A methionine on a helix, flanked by a serine and a tyrosine, marks the site that this nanobody is designed to recognize on the ribosomal processing cysteine protease Prp from Clostridia.

Target sequence: MIWVTVVRTKDNQIRSFQVSGHAEYAESGQDIVCSAVSALTITTINALSMYTSQVFETDADEESGCITVNFTEPLNHDGELLVNSMILGLRTIENEYNDEYIHVDFREV

Starting nanobody: QLQLVESGGGLVQAGGSMRLSCAASRNVASDIMGWHRQAPGKQRELVAKIHDDIILYADSVKGRFTISRDNTKNTVYLQMNSLKVEDTAVYYCAAHDLRILRQYWGQGTQVTVSS

In silico complex, binder last:
Amino acid sequence: MIWVTVVRTKDNQIRSFQVSGHAEYAESGQDIVCSAVSALTITTINALSMYTSQVFETDADEESGCITVNFTEPLNHDGELLVNSMILGLRTIENEYNDEYIHVDFREV
Amino acid sequence: QLQLVESGGGLVQAGGSMRLSCAASRNVASDIMGWHRQAPGKQRELVAKIHDDIILYADSVKGRFTISRDNTKNTVYLQMNSLKVEDTAVYYCAAHDLRILRQYWGQGTQVTVSS
Repeated sequence: MIWVTVVRTKDNQIRSFQVSGHAEYAESGQDIVCSAVSALTITTINALSMYTSQVFETDADEESGCITVNFTEPLNHDGELLVNSMILGLRTIENEYNDEYIHVDFREV
Repeated sequence: QLQLVESGGGLVQAGGSMRLSCAASRNVASDIMGWHRQAPGKQRELVAKIHDDIILYADSVKGRFTISRDNTKNTVYLQMNSLKVEDTAVYYCAAHDLRILRQYWGQGTQVTVSS
């Protein structure tokens, strides 16, 4: 099971996101979902780093497979576009597989 | 592990030039390399980034600063021309490892532009 947690303010400003789980899932359908989630997550983080001036920190734990991104500065326009694009893709995958392989959870701070 | 060591900072007159160097402890040809700066009382801001043939500059330095690298020496450079007093800051070398998603920072080098 893949868990995606998005932390946002009451004004819908995204403060962080975390993607966790998966290293132990080897079933055919899970392999496809894991690959899609990984591609979306990794590409978004690398695009934030290369193509935007957005300030953020990453914590990638190889042992747990957990990736956490903290936006130490408010999301600028380009950062918001990239992060919301990632969330759109993750929620589309969640719906495509009837919540069987991935959960996207939003928490308010 | 990646260590980054900046050098080349110091005192320079406005309108002058300075070249910063960043030595990396391993090959960084595949990394996103860059320079950031932090002026007193301000937040750290992007100056320039380089990955392959893609280069990004902050608007405030376009046309004055040039980022480059020599992958055979694992070194990234920032050529700073037409320096202004507002360029005064601590300049940090940064790397982003695209494979493991880790970010690395140097300790910084002071650049002071006097009028």

All structures and effects here are computed rather than measured, with each outcome reflecting how a modelled interface is rated. Numbering runs sequentially along each chain, not by an antibody scheme, and residues belong to the nanobody unless marked as the target's.

At the start, all three CDRs meet the helical stretch from target I42 to Y51, while CDR3 also reaches strand residues, including target T58 and A60. Each mutant is ranked against the parent sequence, meaning the best design so far.

What does L101→H in CDR3 do? Predicted binding is reduced. Leucine rests against target I42, I45 and I67, and its backbone hydrogen-bonds to target T58. The mutant cannot be placed reliably, but a polar ring probably suits this hydrophobic patch poorly.

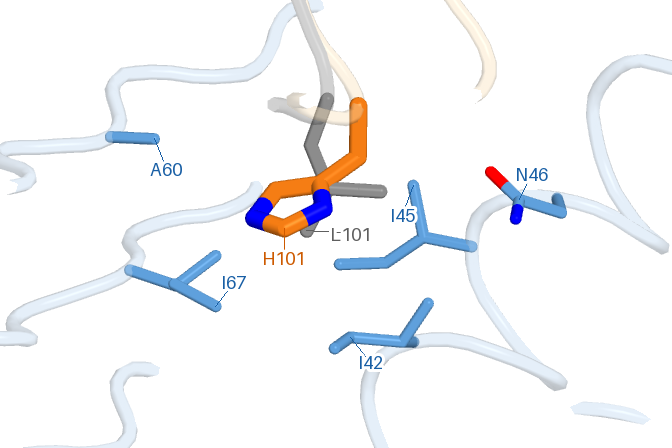
L101→H beside target I42, I45 and I67, with the old side chain gray, the new one orange and target residues blue. Each close-up shows one of several predicted models, with close polar atoms joined by dashes; the description keeps to bonds found in a majority of the models.

How does H96→S, also in CDR3, fare? It is expected to reduce affinity sharply. Histidine hydrogen-bonds to target N46 and lies against target S49. Serine may be too short to do either, although the mutant yields no dependable structure to confirm this.

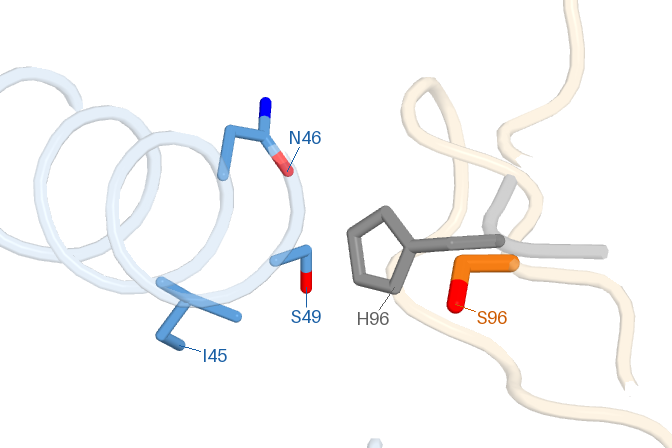
H96→S near target I45, N46 and S49.

What follows from L56→G in CDR2? Predicted binding is essentially unchanged, and leucine stays. It only grazes target M50, Y51 and T52, so glycine's lack of contact apparently costs little. Nearby, K49 shifts a hydrogen bond from the backbone of target S49 to that of target M50, and both K49 and I54 lose some packing.

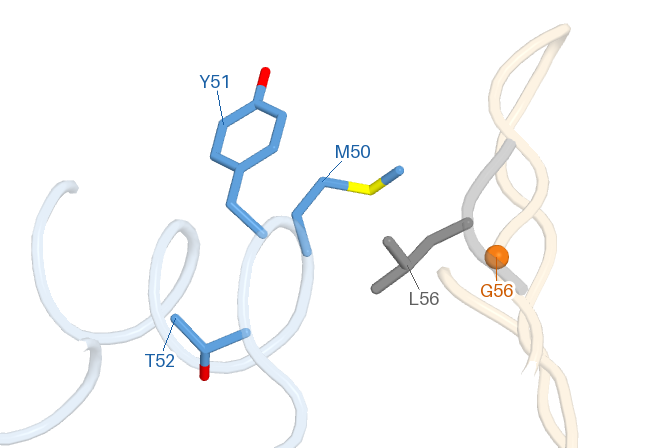
L56→G near target M50, Y51 and T52.

What is the effect of Q103→F in CDR3? Predicted binding is greatly reduced. Glutamine merely brushes target F56, E57 and T58, and the mutant's placement is uncertain, so the contacts do not explain the drop. A bulky nonpolar ring may fit badly beside this strand.

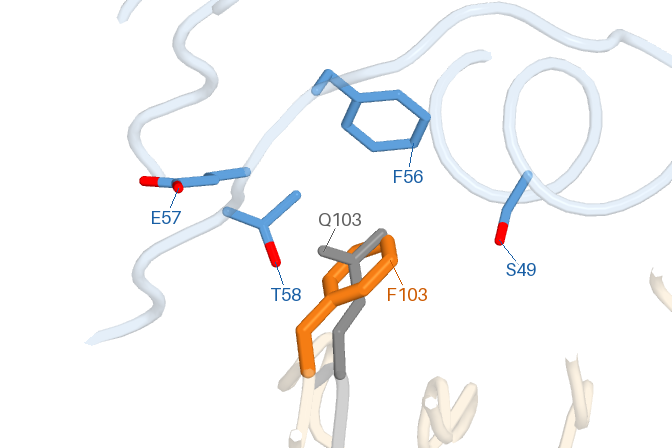
Q103→F beside target F56, E57 and T58.

How does H51→L + I54→E in CDR2 compare? The pair is expected to enhance affinity and enters the parent sequence. L51 leans on target M50 as histidine did, offering a nonpolar partner to a nonpolar side chain. E54 gives up isoleucine's contact with that methionine but stays against target Y51 and adds a hydrogen bond to it. Either replacement, or both, could supply the gain.

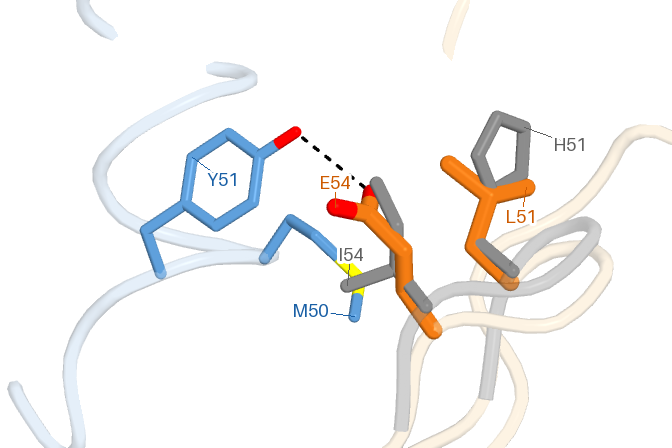
H51→L + I54→E with target M50 and Y51.

What happens with E54→D? Predicted binding is about the same, so glutamate remains. Aspartate keeps both the packing and the hydrogen bond with target Y51, suggesting that a carboxylate can reach the tyrosine from either length of side chain.

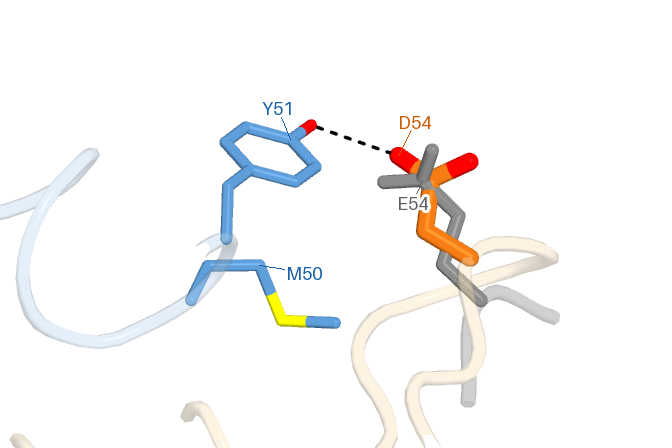
E54→D near target M50 and Y51.

And with E54→N? This replacement is expected to reduce affinity. Asparagine touches target M50 and loses both interactions with target Y51. Since the similarly sized aspartate is tolerated, the likely difference is the carboxylate, a stronger acceptor for a tyrosine hydroxyl than a neutral amide.

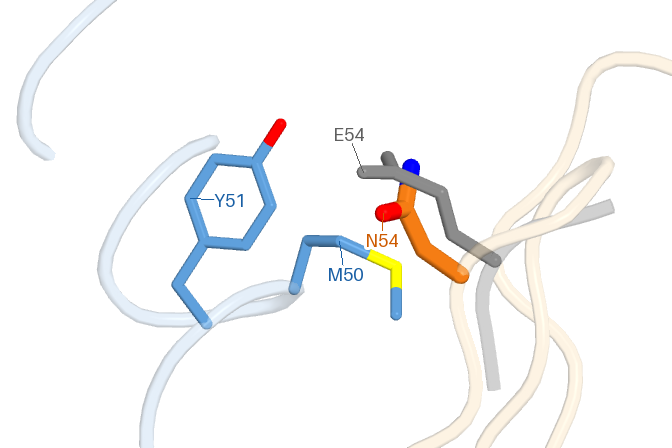
E54→N near target M50 and Y51.

What comes of L98→P in CDR3? Predicted binding is improved, and proline is carried forward. Leucine's packing against target N46 disappears, but the backbone hydrogen bond to it survives, and L56 now settles against target Y51. Proline restricts backbone motion and may hold the loop in a suitable shape.

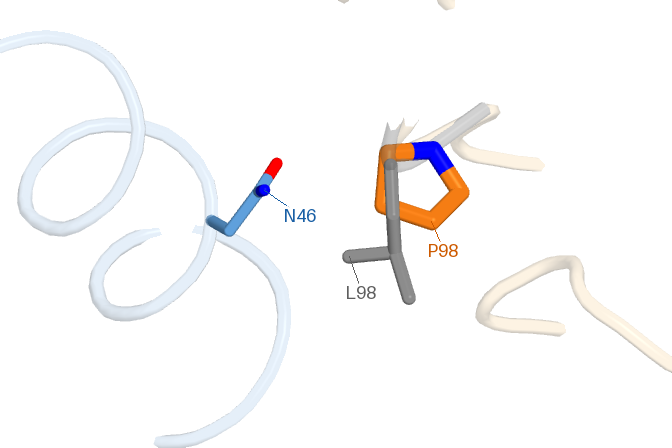
L98→P beside target N46.

How does L51→I in CDR2 perform? Predicted binding is reduced. Both isomers contact target M50, but in the mutant E54 loses its hold on target Y51 and K49 its packing against target S49. Branching closer to the backbone may nudge these neighbors out of position.

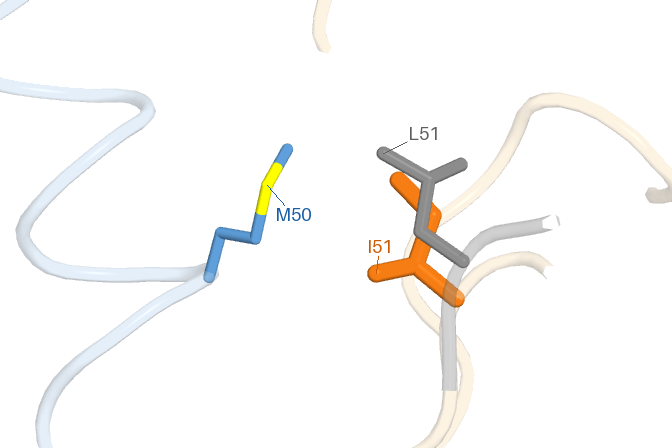
L51→I beside target M50.

What about L101→I in CDR3? Expected affinity hardly moves, and leucine is retained. Isoleucine still meets target I42 and I45 and keeps the backbone bond to target T58, while trading packing against target I67 for target T58. H96 gains a hydrogen bond to target S49. Given the histidine result, hydrophobic character seems to matter more at position 101 than exact shape.

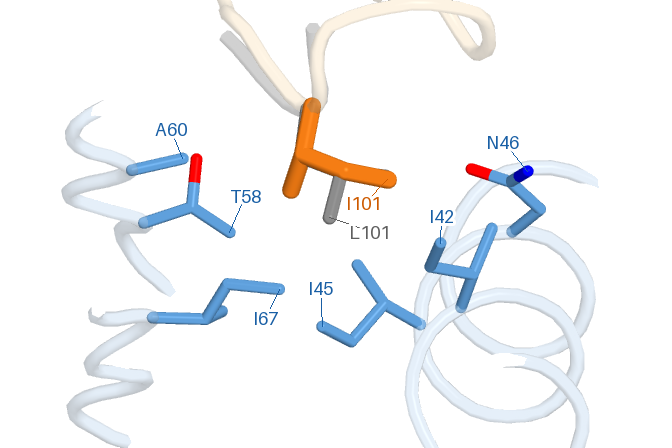
L101→I among target I42, I45, T58 and I67.

Where does I50→V in CDR2 rank? Predicted binding is roughly level with the parent sequence, which stands. Isoleucine only skims target M50 and valine makes no lasting contact, so the missing methyl group probably contributes little.

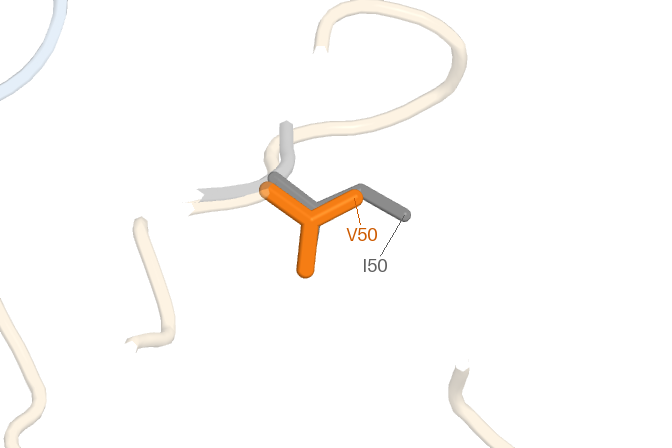
I50→V, with no target residue close enough to be drawn.

What does I32→L in CDR1 bring? It is expected to reduce affinity greatly. Leucine still lies against target S49 and M50, and P98 gains contact with that methionine. However, E54 parts from target Y51, and K49 loses its packing against target S49. The altered branching may change how the nanobody sits on the helix.

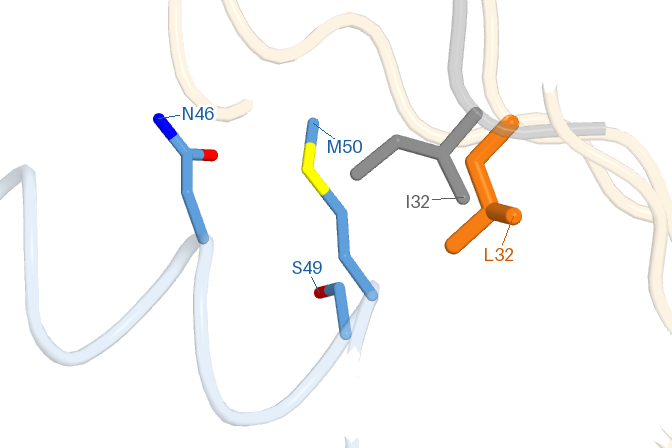
I32→L near target N46, S49 and M50.

How does I32→M turn out? Predicted binding is again much reduced. Methionine also contacts target S49 and M50, but E54 loses its hydrogen bond to target Y51, K49 its packing against target S49, and framework Q43 its contact with target E73. A longer, flexible hydrophobic chain appears unable to stand in for isoleucine's shape.

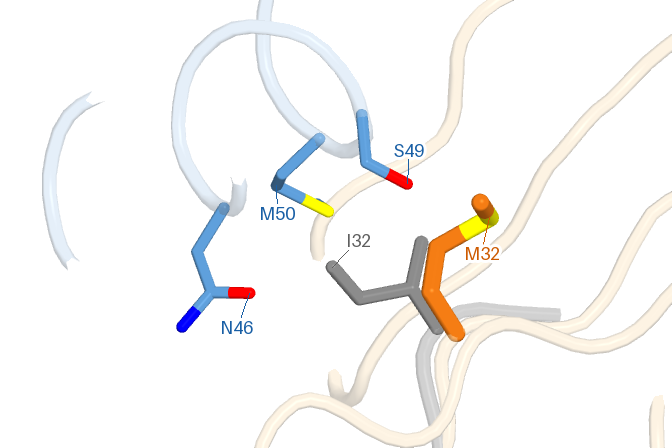
I32→M near target N46, S49 and M50.

What results from R102→F in CDR3? The replacement is expected to reduce affinity. Arginine hydrogen-bonds to the backbone of target A60, whereas phenylalanine only rests against that residue. Nonpolar contact presumably fails to repay the lost bond.

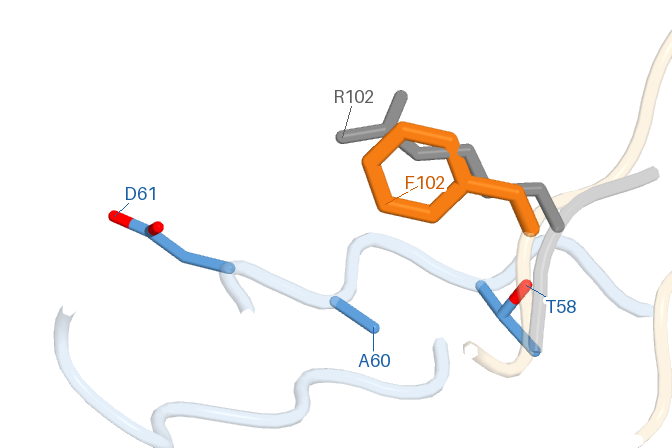
R102→F beside target T58, A60 and D61.

How does K49→R + I100→M, spanning CDR2 and CDR3, fare? Predicted binding is reduced. Arginine keeps lysine's hydrogen bonds to the backbone of target S49 and T52 and adds one to target M50, while M100 presses on target E62, which isoleucine scarcely reaches. Meanwhile, E54 shifts toward target M50, and both E54 and L56 lose target Y51. Those losses may outweigh the gains, but neither replacement can be blamed individually.

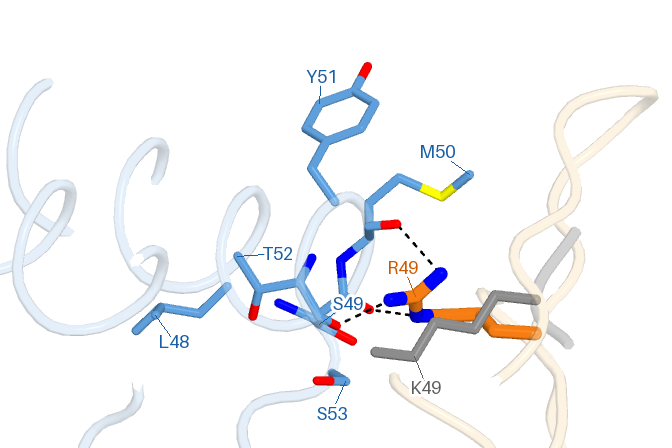
K49→R near target S49, M50, Y51 and T52.

What does I100→T do on its own? Predicted binding is improved, and threonine joins the parent sequence. Like isoleucine, it makes only glancing contact with target A60 and E62, but Q103 gains a hydrogen bond to the backbone of target T58. The benefit may be indirect, with a smaller, polar residue letting CDR3 settle against the strand.

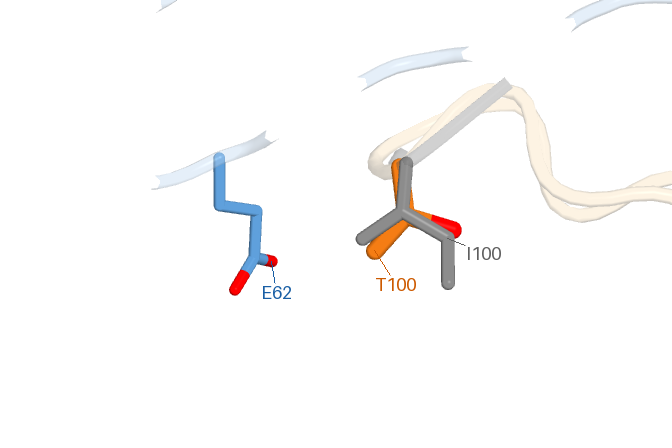
I100→T near target E62.

What is the effect of I32→T in CDR1? It is expected to reduce affinity markedly. Threonine keeps contact with target M50 but not target S49. E54 loses target Y51 and Q103 its bond to target T58, although R102 picks up a bond to the backbone of target A60. Threonine branches as isoleucine does, so branching seems insufficient without the nonpolar bulk.

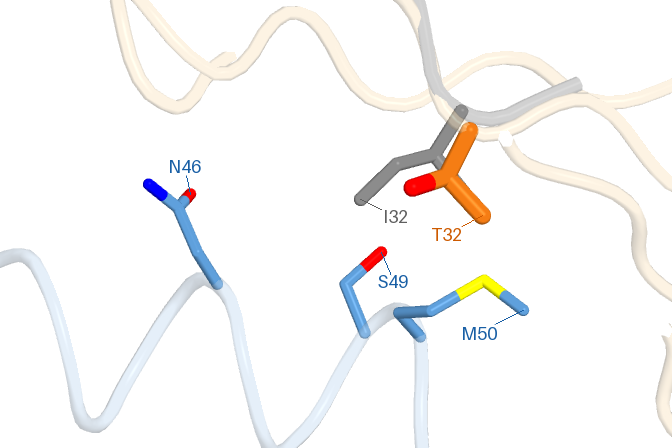
I32→T near target N46, S49 and M50.

The best design overall carries H51→L + I54→E + L98→P + I100→T. Its predicted binding is greatly improved over the start, and its interface is modelled with moderate confidence.

Final nanobody: QLQLVESGGGLVQAGGSMRLSCAASRNVASDIMGWHRQAPGKQRELVAKILDDEILYADSVKGRFTISRDNTKNTVYLQMNSLKVEDTAVYYCAAHDPRTLRQYWGQGTQVTVSS

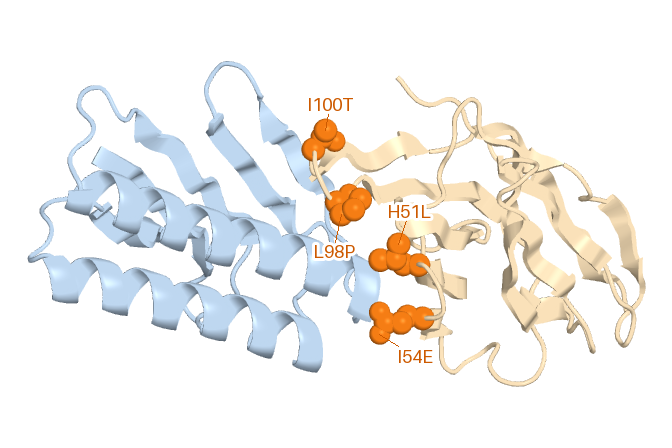
The whole final complex, with the target pale blue, the nanobody pale orange and the side chains that differ from the start as orange spheres.

Against this target, the predictions favor precisely shaped hydrophobic side chains on the helix: isoleucine at binder position 32 over target S49 and M50, and leucine rather than isoleucine at 51 beside target M50. They also favor an acidic residue at 54 for target Y51, and leucine or isoleucine at 101 for the patch around target I42 and I45. Hydrogen bonds complete the interface, from K49 to the backbone of target S49 and T52, from H96 and the P98 backbone to target N46, and from Q103 to the backbone of target T58. Threonine is preferred at 100 and arginine at 102, while 50 and 56 tolerate the smaller residues tried.

The predictions disfavor leucine, methionine or threonine at 32, asparagine at 54, serine at 96, histidine at 101, phenylalanine at 102 or 103, and changes that add contacts elsewhere at the cost of the hydrogen bond to target Y51.